Designing a minibinder for a peptidase C39 domain

The surface that the binder covers on this peptidase C39 domain-containing protein is built largely from loops, with some helix and strand, and mixes aromatic side chains with many acidic ones.

Target sequence: MIIDLPGGRQTFDFDCGATALQLVMAYYGIEVRSDELYSKLLINSDGTPIRNMISVAEKYGFDVIEKYDAGIDKIKHFIDTSHPVIVLVQAWAEKYMTLKEWHEDYDDGHYVIVVGYHENIIVFEDPSSFRKTWLTEEEFLIRWHDKDPETDKIINHFALILKGKEPEPAHKLMEHME

Starting binder, 75 residues: GKEILKQKMNRVVEALRRNASPAEMDTAHRELEAAFREVGPDGLSFSDVDVSSLSAAQRRQARQAFVFTKRRAAQ

A model of the two together, with the target as the first chain:
Amino acid sequence: MIIDLPGGRQTFDFDCGATALQLVMAYYGIEVRSDELYSKLLINSDGTPIRNMISVAEKYGFDVIEKYDAGIDKIKHFIDTSHPVIVLVQAWAEKYMTLKEWHEDYDDGHYVIVVGYHENIIVFEDPSSFRKTWLTEEEFLIRWHDKDPETDKIINHFALILKGKEPEPAHKLMEHME
Amino acid sequence: GKEILKQKMNRVVEALRRNASPAEMDTAHRELEAAFREVGPDGLSFSDVDVSSLSAAQRRQARQAFVFTKRRAAQ
């Protein structure tokens, strides 16, 4: 199953967290301008902290589920119940990376949204791309981590899910141009 | 060559250090992208960029800016 999120791409190289949150909120019918999200998330050269993403989502009326050390089966369960999942992965490195190098990399943290899976493929809406991206389950598990840049605390198998609102009905994905 | 890329990347680094506005960030990124297109995307490695003035979070953002700008210039 593939969850149909509104498409979008991050404006700046550092705002993937804001873009990921914006797209998920739009899926639930809450449309917020990028500049408003930048202000509310306190986006600056320090990035988009997980705590700020949670706080902002709660201000827009969402119940937020924050998971660490999650299993891939948990992700699939949320997808099966039409809940896109924001995850934090290593992605888009400067150079070609072997799987071992990805496993040891904590410098290329990137927020993406899991929107589907098929067989051993995980499918994402990716703020850094105009296309959906994908990884095998093995690749995803190897790259599903990050490090807090301020504390060096390891962030392992992080998942963020927004609940408490219903997805926008499909017939509202289009509107007449007035 | 390499020195032009370093100059433009240093402007991105300084904008991050100052916590510059999104508009100033965009200008620095566009200038770096143009330099990569002129010189070639492989003309600079991130290891050659002086990021010693940046916090850990800012260094992550500088790395992301470098990688994505280089990729845009290669397209």
């Amino acid at each position: 199953m593939i969850i149909d999120l509104p498409g979008g791409r991050q404006t700046f190289d550092f705002d993937c967290g804001a873009t990921a949150l914006q797209l998920v909120m739009a899926y639930y019918g809450i449309e917020v301008r990028s500049d408003e999200l930048y202000s509310k998330l306190l986006i600056n050269s320090d990035g988009t902290p997980i705590r700020n993403m949670i706080s902002v989502a709660e201000k827009y009326g969402f119940d937020v589920i924050e998971k660490y050390d999650a299993g891939i089966d948990k992700i699939k369960h949320f997808i099966d119940t039409s809940h896109p999942v924001i995850v934090l992965v290593q992605a888009w490195a400067e150079k070609y990376m072997t799987l071992k190098e990805w496993h040891e990399d904590y410098d290329d943290g990137h927020y993406v949204i899991v929107v589907g899976y098929h067989e051993n493929i995980i499918v994402f809406e990716d703020p850094s791309s105009f296309r959906k991206t994908w990884l095998t389950e093995e690749e995803f598990l190897i790259r599903w981590h990050d490090k807090d840049p301020e504390t060096d605390k390891i962030i392992n198998h992080f998942a963020l899910i927004l609940k408490g609102k219903e997805p926008e009905p499909a017939h509202k994905l289009m509107e007449h141009m007035e | 060559g390499k020195e032009i890329l370093k100059q433009k990347m240093n402007r991105v680094v300084e904008a991050l250090r100052r916590n510059a506005s999104p508009a100033e960030m965009d200008t620095a990124h566009r200038e770096l992208e143009a330099a990569f297109r002129e010189v070639g995307p492989d003309g600079l490695s991130f290891s050659d960029v002086d990021v010693s003035s940046l916090s850990a979070a800012q260094r992550r953002q500088a790395r992301q800016a470098f990688v994505f700008t280089k990729r845009r210039a290669a397209q």

All structures and binding changes described here are predictions of a computational model, not observations. Each mutant is made from the working design, the best so far, and compared with it. The starting binder has no reliably predicted placement on the target.

The first mutant has tyrosine in place of Pro22, in binder helix 2, and predicted binding is essentially unchanged. An aromatic ring offers more surface than proline, but neither version docks reliably, and the starting sequence stays.

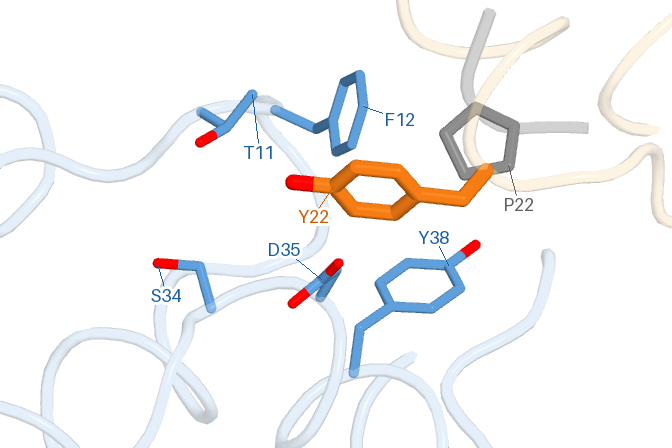
Tyrosine in place of Pro22 with target Phe12, Asp35 and Tyr38; close-ups show the old side chain in gray, the new in orange and target residues in blue. Throughout, dashed lines are the polar contacts of just the one model drawn; only those that persist from model to model count as bonds in the text.

Histidine in place of Arg60, in binder helix 3, underperforms in silico. The side chain is shorter and mostly uncharged, but without a dependable complex no contact explains the loss.

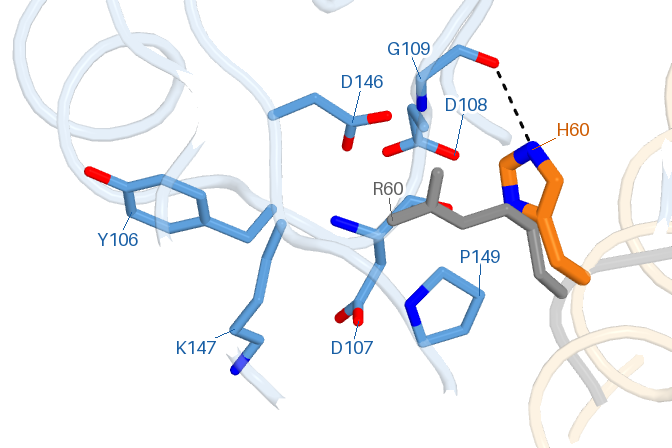
Histidine in place of Arg60, with target Tyr106, Asp146 and Lys147.

Glutamate in place of Arg63, also in helix 3, gives a predicted loss. A negative charge may suit this acidic surface poorly, though the placement is too uncertain to tell.

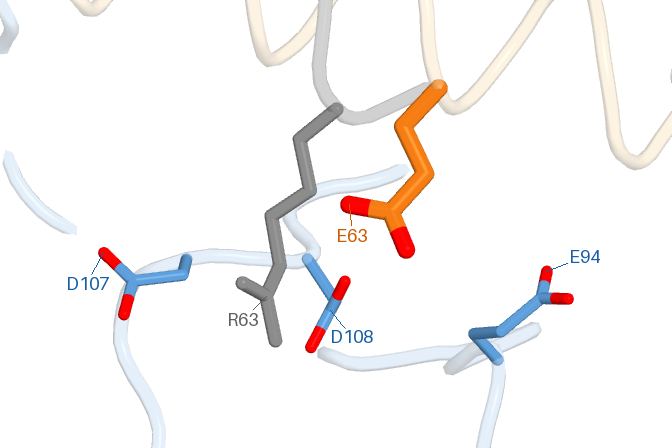
Glutamate in place of Arg63, with target Glu94, Asp107 and Asp108.

The next mutant has phenylalanine in place of Leu16 in helix 1, with glutamine in place of Ala57 and tyrosine in place of Arg60 in helix 3. It is inferior by the score. It adds bulk and gives up a positive charge, but has no trustworthy contacts to interpret.

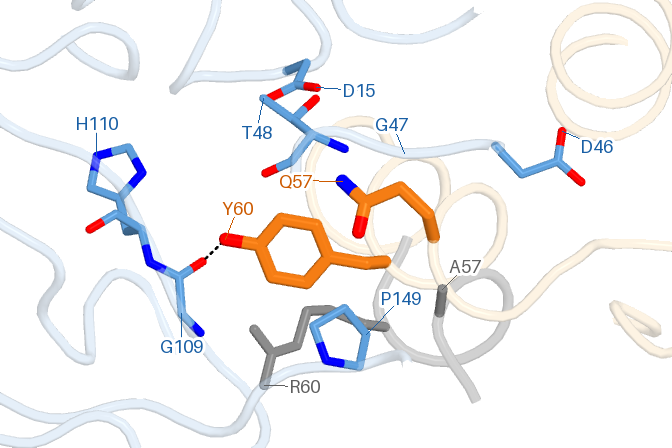
Tyrosine in place of Arg60 and glutamine in place of Ala57, with target Gly109, His110 and Pro149.

Tyrosine in place of Pro22 returns, now with arginine in place of Asp26 in helix 2 and serine in place of Ala57. Predicted binding is improved, and this becomes the working design. The binder now has a defined position. Its Tyr22 rests against target Phe14, Ser34, Asp35 and Tyr38, its Arg26 grazes target Phe14, and its Ser57 hydrogen bonds to target Glu150. The tyrosine was not enough alone, so the charge reversal, the new hydroxyl or the combination presumably matters.

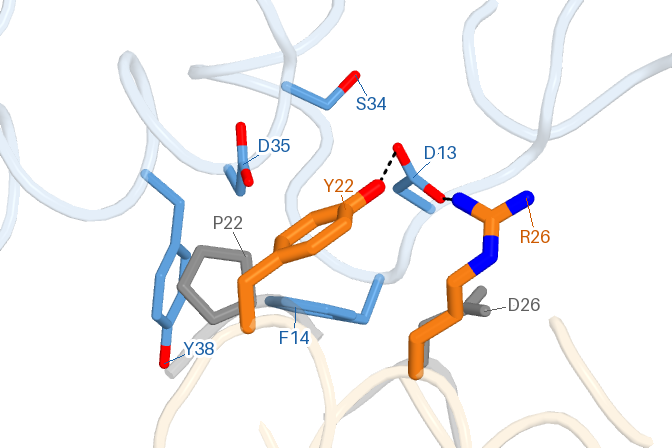
Tyrosine in place of Pro22 and arginine in place of Asp26, with target Phe14, Asp35 and Tyr38, the old binder overlaid on the new pose.

With lysine in place of Arg60, the binder is predicted to bind more tightly, and the substitution is carried forward. Like arginine, lysine forms a salt bridge with target Asp146 and hydrogen bonds to the backbone of target Tyr106 and Lys147. It also packs against target Pro149, so the slimmer tip may fit better while keeping the charge. Elsewhere, binder Arg26 and Phe68 gain packing with target Phe14, and binder Phe66 with target Glu94.

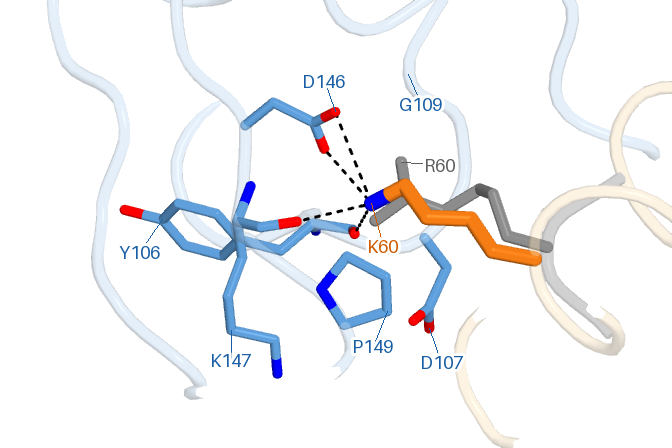
Lysine in place of Arg60, with target Tyr106, Asp146, Lys147 and Pro149.

Phenylalanine in place of Met25 in helix 2, isoleucine in place of Phe68 in helix 3 and glycine in place of the terminal Gln75 give a large predicted loss. Position 25 still meets target Phe14. Position 68, which lay against target Asp13, Phe14, Pro127 and Ser128, keeps only Ser128. Glycine loses the glutamine's hydrogen bonds to the backbone of target Ser128 and Phe130, and binder Ala20 no longer bonds to target Tyr38. The blame cannot be divided among the substitutions.

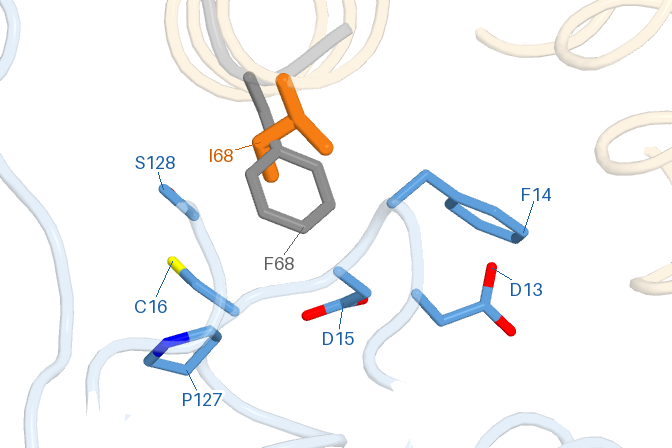
Isoleucine in place of Phe68, with target Asp13, Phe14, Pro127 and Ser128.

A mutant with arginine in place of Ala20 and aspartate in place of Ser45, both in loops, and lysine in place of Arg72 in helix 3 is far inferior by the score. It no longer docks reliably. Previously the Ala20 backbone bonded to target Tyr38, Ser45 brushed target Glu94, and Arg72 leaned on target Phe130. An acid beside the target's glutamate is one possible cause.

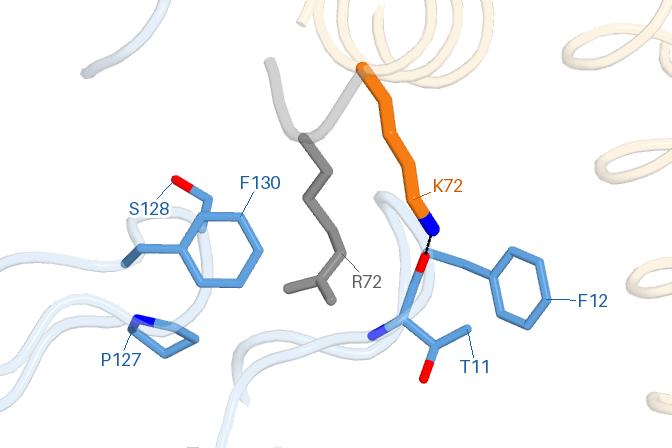
Lysine in place of Arg72, with target Pro127, Ser128 and Phe130.

Arginine in place of Gln64, in helix 3, sharply reduces predicted binding. The glutamine hydrogen bonded to the backbone of target Gly109, whereas the mutant has no settled position. Arginine may be too long for this spot, however acidic the surroundings.

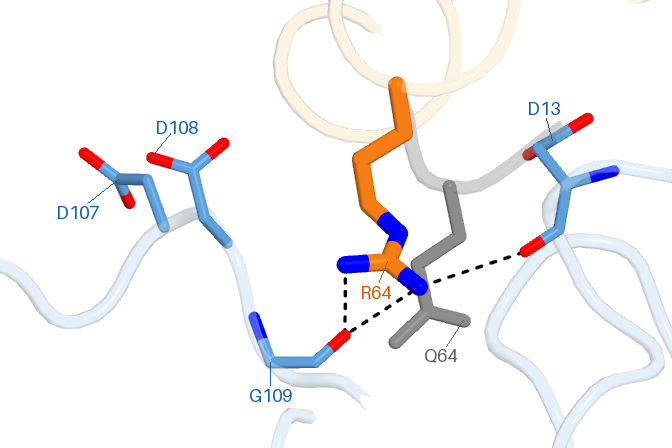
Arginine in place of Gln64, with target Asp107, Asp108 and Gly109.

With histidine in place of Tyr22, tyrosine in place of Phe68 and lysine in place of Arg71 in helix 3, the binder underperforms badly in silico. The smaller His22 keeps target Phe14 and Tyr38 but leaves Ser34 and Asp35. Binder Tyr68 retains only target Ser128, and binder Lys71 keeps target Trp92 but loses Ser128. The whole binder shifts, and new bonds to target Ile43 and Ser45 apparently do not compensate.

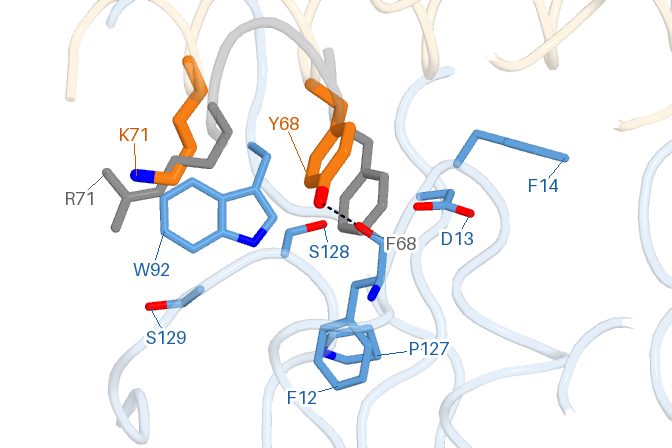
Tyrosine in place of Phe68 and lysine in place of Arg71, with target Phe14, Trp92 and Ser128.

Tryptophan in place of Phe46, in the loop before helix 3, is predicted to bind much more weakly. Its backbone hydrogen bond to target Glu94 survives, so the local contact does not explain this. Farther off, binder Asn19, Ala20 and Arg26 lose contacts with target Leu42, Tyr38 and Phe14 respectively, suggesting that the larger ring alters how this binder sits.

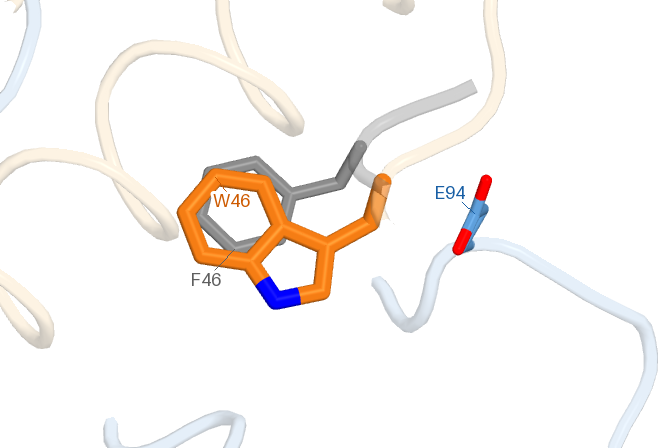
Tryptophan in place of Phe46, with target Glu94.

Tryptophan in place of Tyr22, isoleucine in place of Arg26 and lysine in place of Arg63 bring a steep predicted loss. No reliable complex remains. The tyrosine's site must take a larger ring, and position 26, beside target Phe14, loses its charge. Binder Arg63 had a salt bridge with target Asp108 and a hydrogen bond to the backbone of target Asp107, a pairing that lysine may struggle to reproduce.

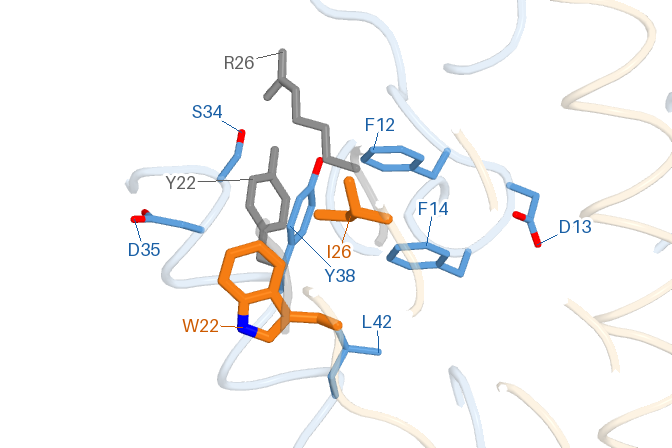
Tryptophan in place of Tyr22 and isoleucine in place of Arg26, with target Phe14, Asp35 and Tyr38.

Predicted binding is reduced with valine in place of Leu44 in a loop, leucine in place of Phe66 in helix 3 and tryptophan in place of Gln75. The smaller side chains at 44 and 66 both withdraw from target Glu94. Binder Trp75 packs against target Ser129 and Phe130 without the glutamine's hydrogen bonds. Binder Phe68 gains contact with target Trp92 and His110, but binder Tyr22 leaves target Phe14.

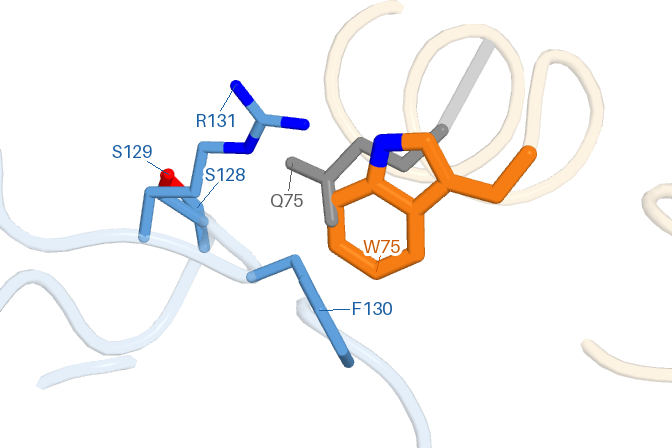
Tryptophan in place of Gln75, with target Ser128, Ser129 and Phe130.

Tryptophan in place of Phe46 is tried again, with leucine in place of Val67 and aspartate in place of Phe68 in helix 3. This mutant outperforms the working design in silico and replaces it. Binder Trp46 keeps the backbone bond to target Glu94, and position 67 moves its packing from target Trp92 to Glu94. Asp68 trades the ring's broad packing for a hydrogen bond to target Ser128, which neither isoleucine nor tyrosine made. Binder Gln64 gains packing with target His110, and binder Arg71 bonds to the backbone of target Ser128 as binder Gln75 lets it go. Since the tryptophan alone was harmful, the gain probably depends on one or both helix 3 substitutions.

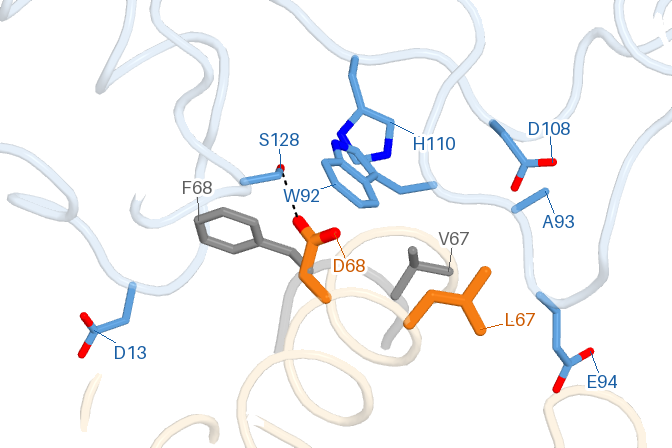
Aspartate in place of Phe68 and leucine in place of Val67, with target Trp92, Glu94 and Ser128.

Tyrosine in place of Leu67 is markedly inferior by the score. It still touches target Glu94, and binder Gln64 gains a bond to target His110. However, the bonds from binder Trp46 to target Glu94 and from binder Asp68 to target Ser128 disappear. The ring probably needs more room than is available.

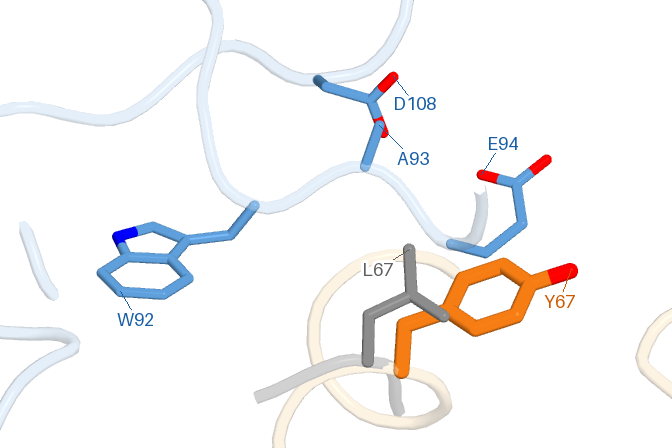
Tyrosine in place of Leu67, with target Trp92, Ala93 and Glu94.

Tyrosine in place of Arg26, isoleucine in place of Lys60 and alanine in place of Gln64 greatly reduce predicted binding. The placement becomes uncertain. These side chains cannot supply the former salt bridges to target Asp13 and Asp146 or the glutamine's bond to target Gly109, and their combined removal is a likely cause.

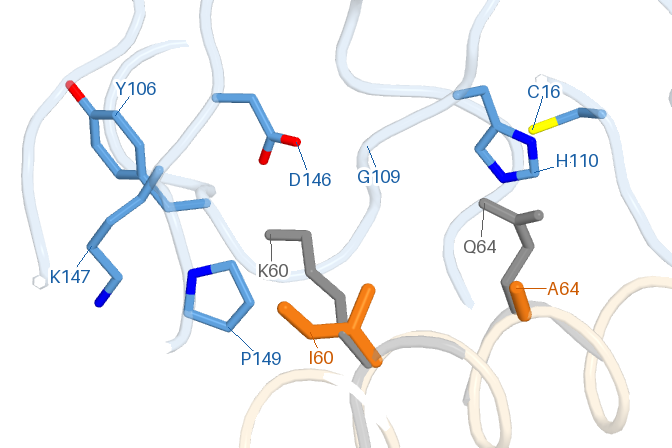
Isoleucine in place of Lys60 and alanine in place of Gln64, with target Gly109, His110 and Asp146, overlaid on the earlier design's pose.

A mutant with lysine in place of Tyr22, leucine in place of Arg30 in helix 2 and leucine in place of Arg71 is predicted to bind far more weakly. It too lacks a dependable complex. Lysine has no ring to offer target Phe12, Phe14 and Tyr38. The leucines cannot replace Arg30's salt bridge with target Asp13 or Arg71's hydrogen bond to target Ser128.

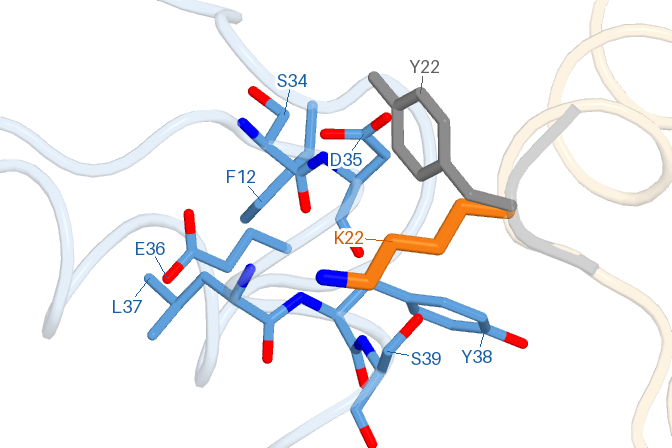
Lysine in place of Tyr22, with target Phe12, Asp35 and Tyr38, overlaid on the earlier design's pose.

Glycine in place of Ala56, leucine in place of Gln64 and isoleucine in place of Leu67, all in helix 3, give a large predicted loss. Glycine nearly loses touch with target Pro149. Binder Leu64 still packs against target His110 but cannot hydrogen bond to Gly109, while binder Ile67 meets target Ala93 and Glu94. Binder Arg30 also loses its salt bridge with target Asp13. New packing on target Phe12 from binder Arg26 and His29 seems a poor exchange.

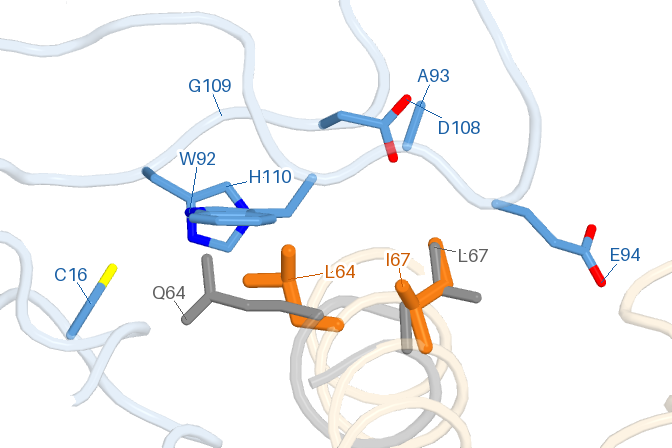
Isoleucine in place of Leu67 and leucine in place of Gln64, with target Ala93, Glu94, Gly109 and His110.

The best design overall carries Tyr22, Arg26, Trp46, Ser57, Lys60, Leu67 and Asp68. It is far superior to the start by the score, and its interface is predicted with confidence.

Final binder: GKEILKQKMNRVVEALRRNASYAEMRTAHRELEAAFREVGPDGLSWSDVDVSSLSASQRKQARQAFLDTKRRAAQ

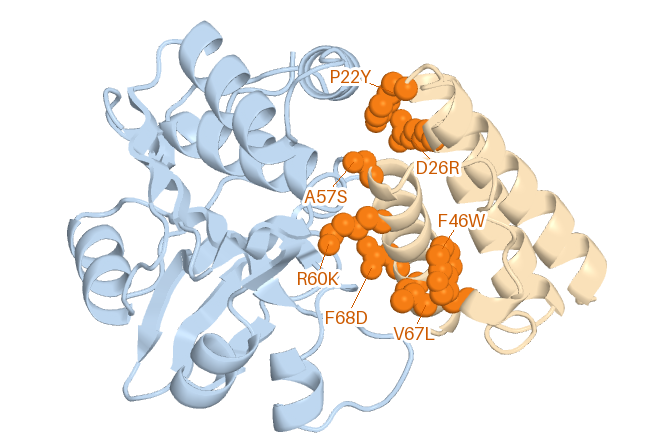
The final complex, with the target pale blue, the binder pale orange and side chains that differ from the start as orange spheres.

On binder helix 2, the predictions favor tyrosine at 22 against target Phe12, Phe14 and Tyr38, with arginines at 26 and 30 pairing with target Asp13. On helix 3 they favor serine at 57 for target Glu150, lysine at 60 for target Asp146, arginine at 63 for target Asp108 and glutamine at 64 for the backbone of target Gly109. Further along, binder Leu67 and Lys70 meet target Glu94, while binder Asp68 and Arg71 bond to target Ser128. Many of these preferences rest on combined substitutions or modelled contacts alone.

The predictions argue against arginine at binder position 64, tyrosine at 67, and tryptophan at 46 without the accompanying helix 3 changes. Mutants that trade the charged and hydrogen-bonding contacts at 26, 30, 60, 64 or 71 for nonpolar side chains also fare poorly in silico.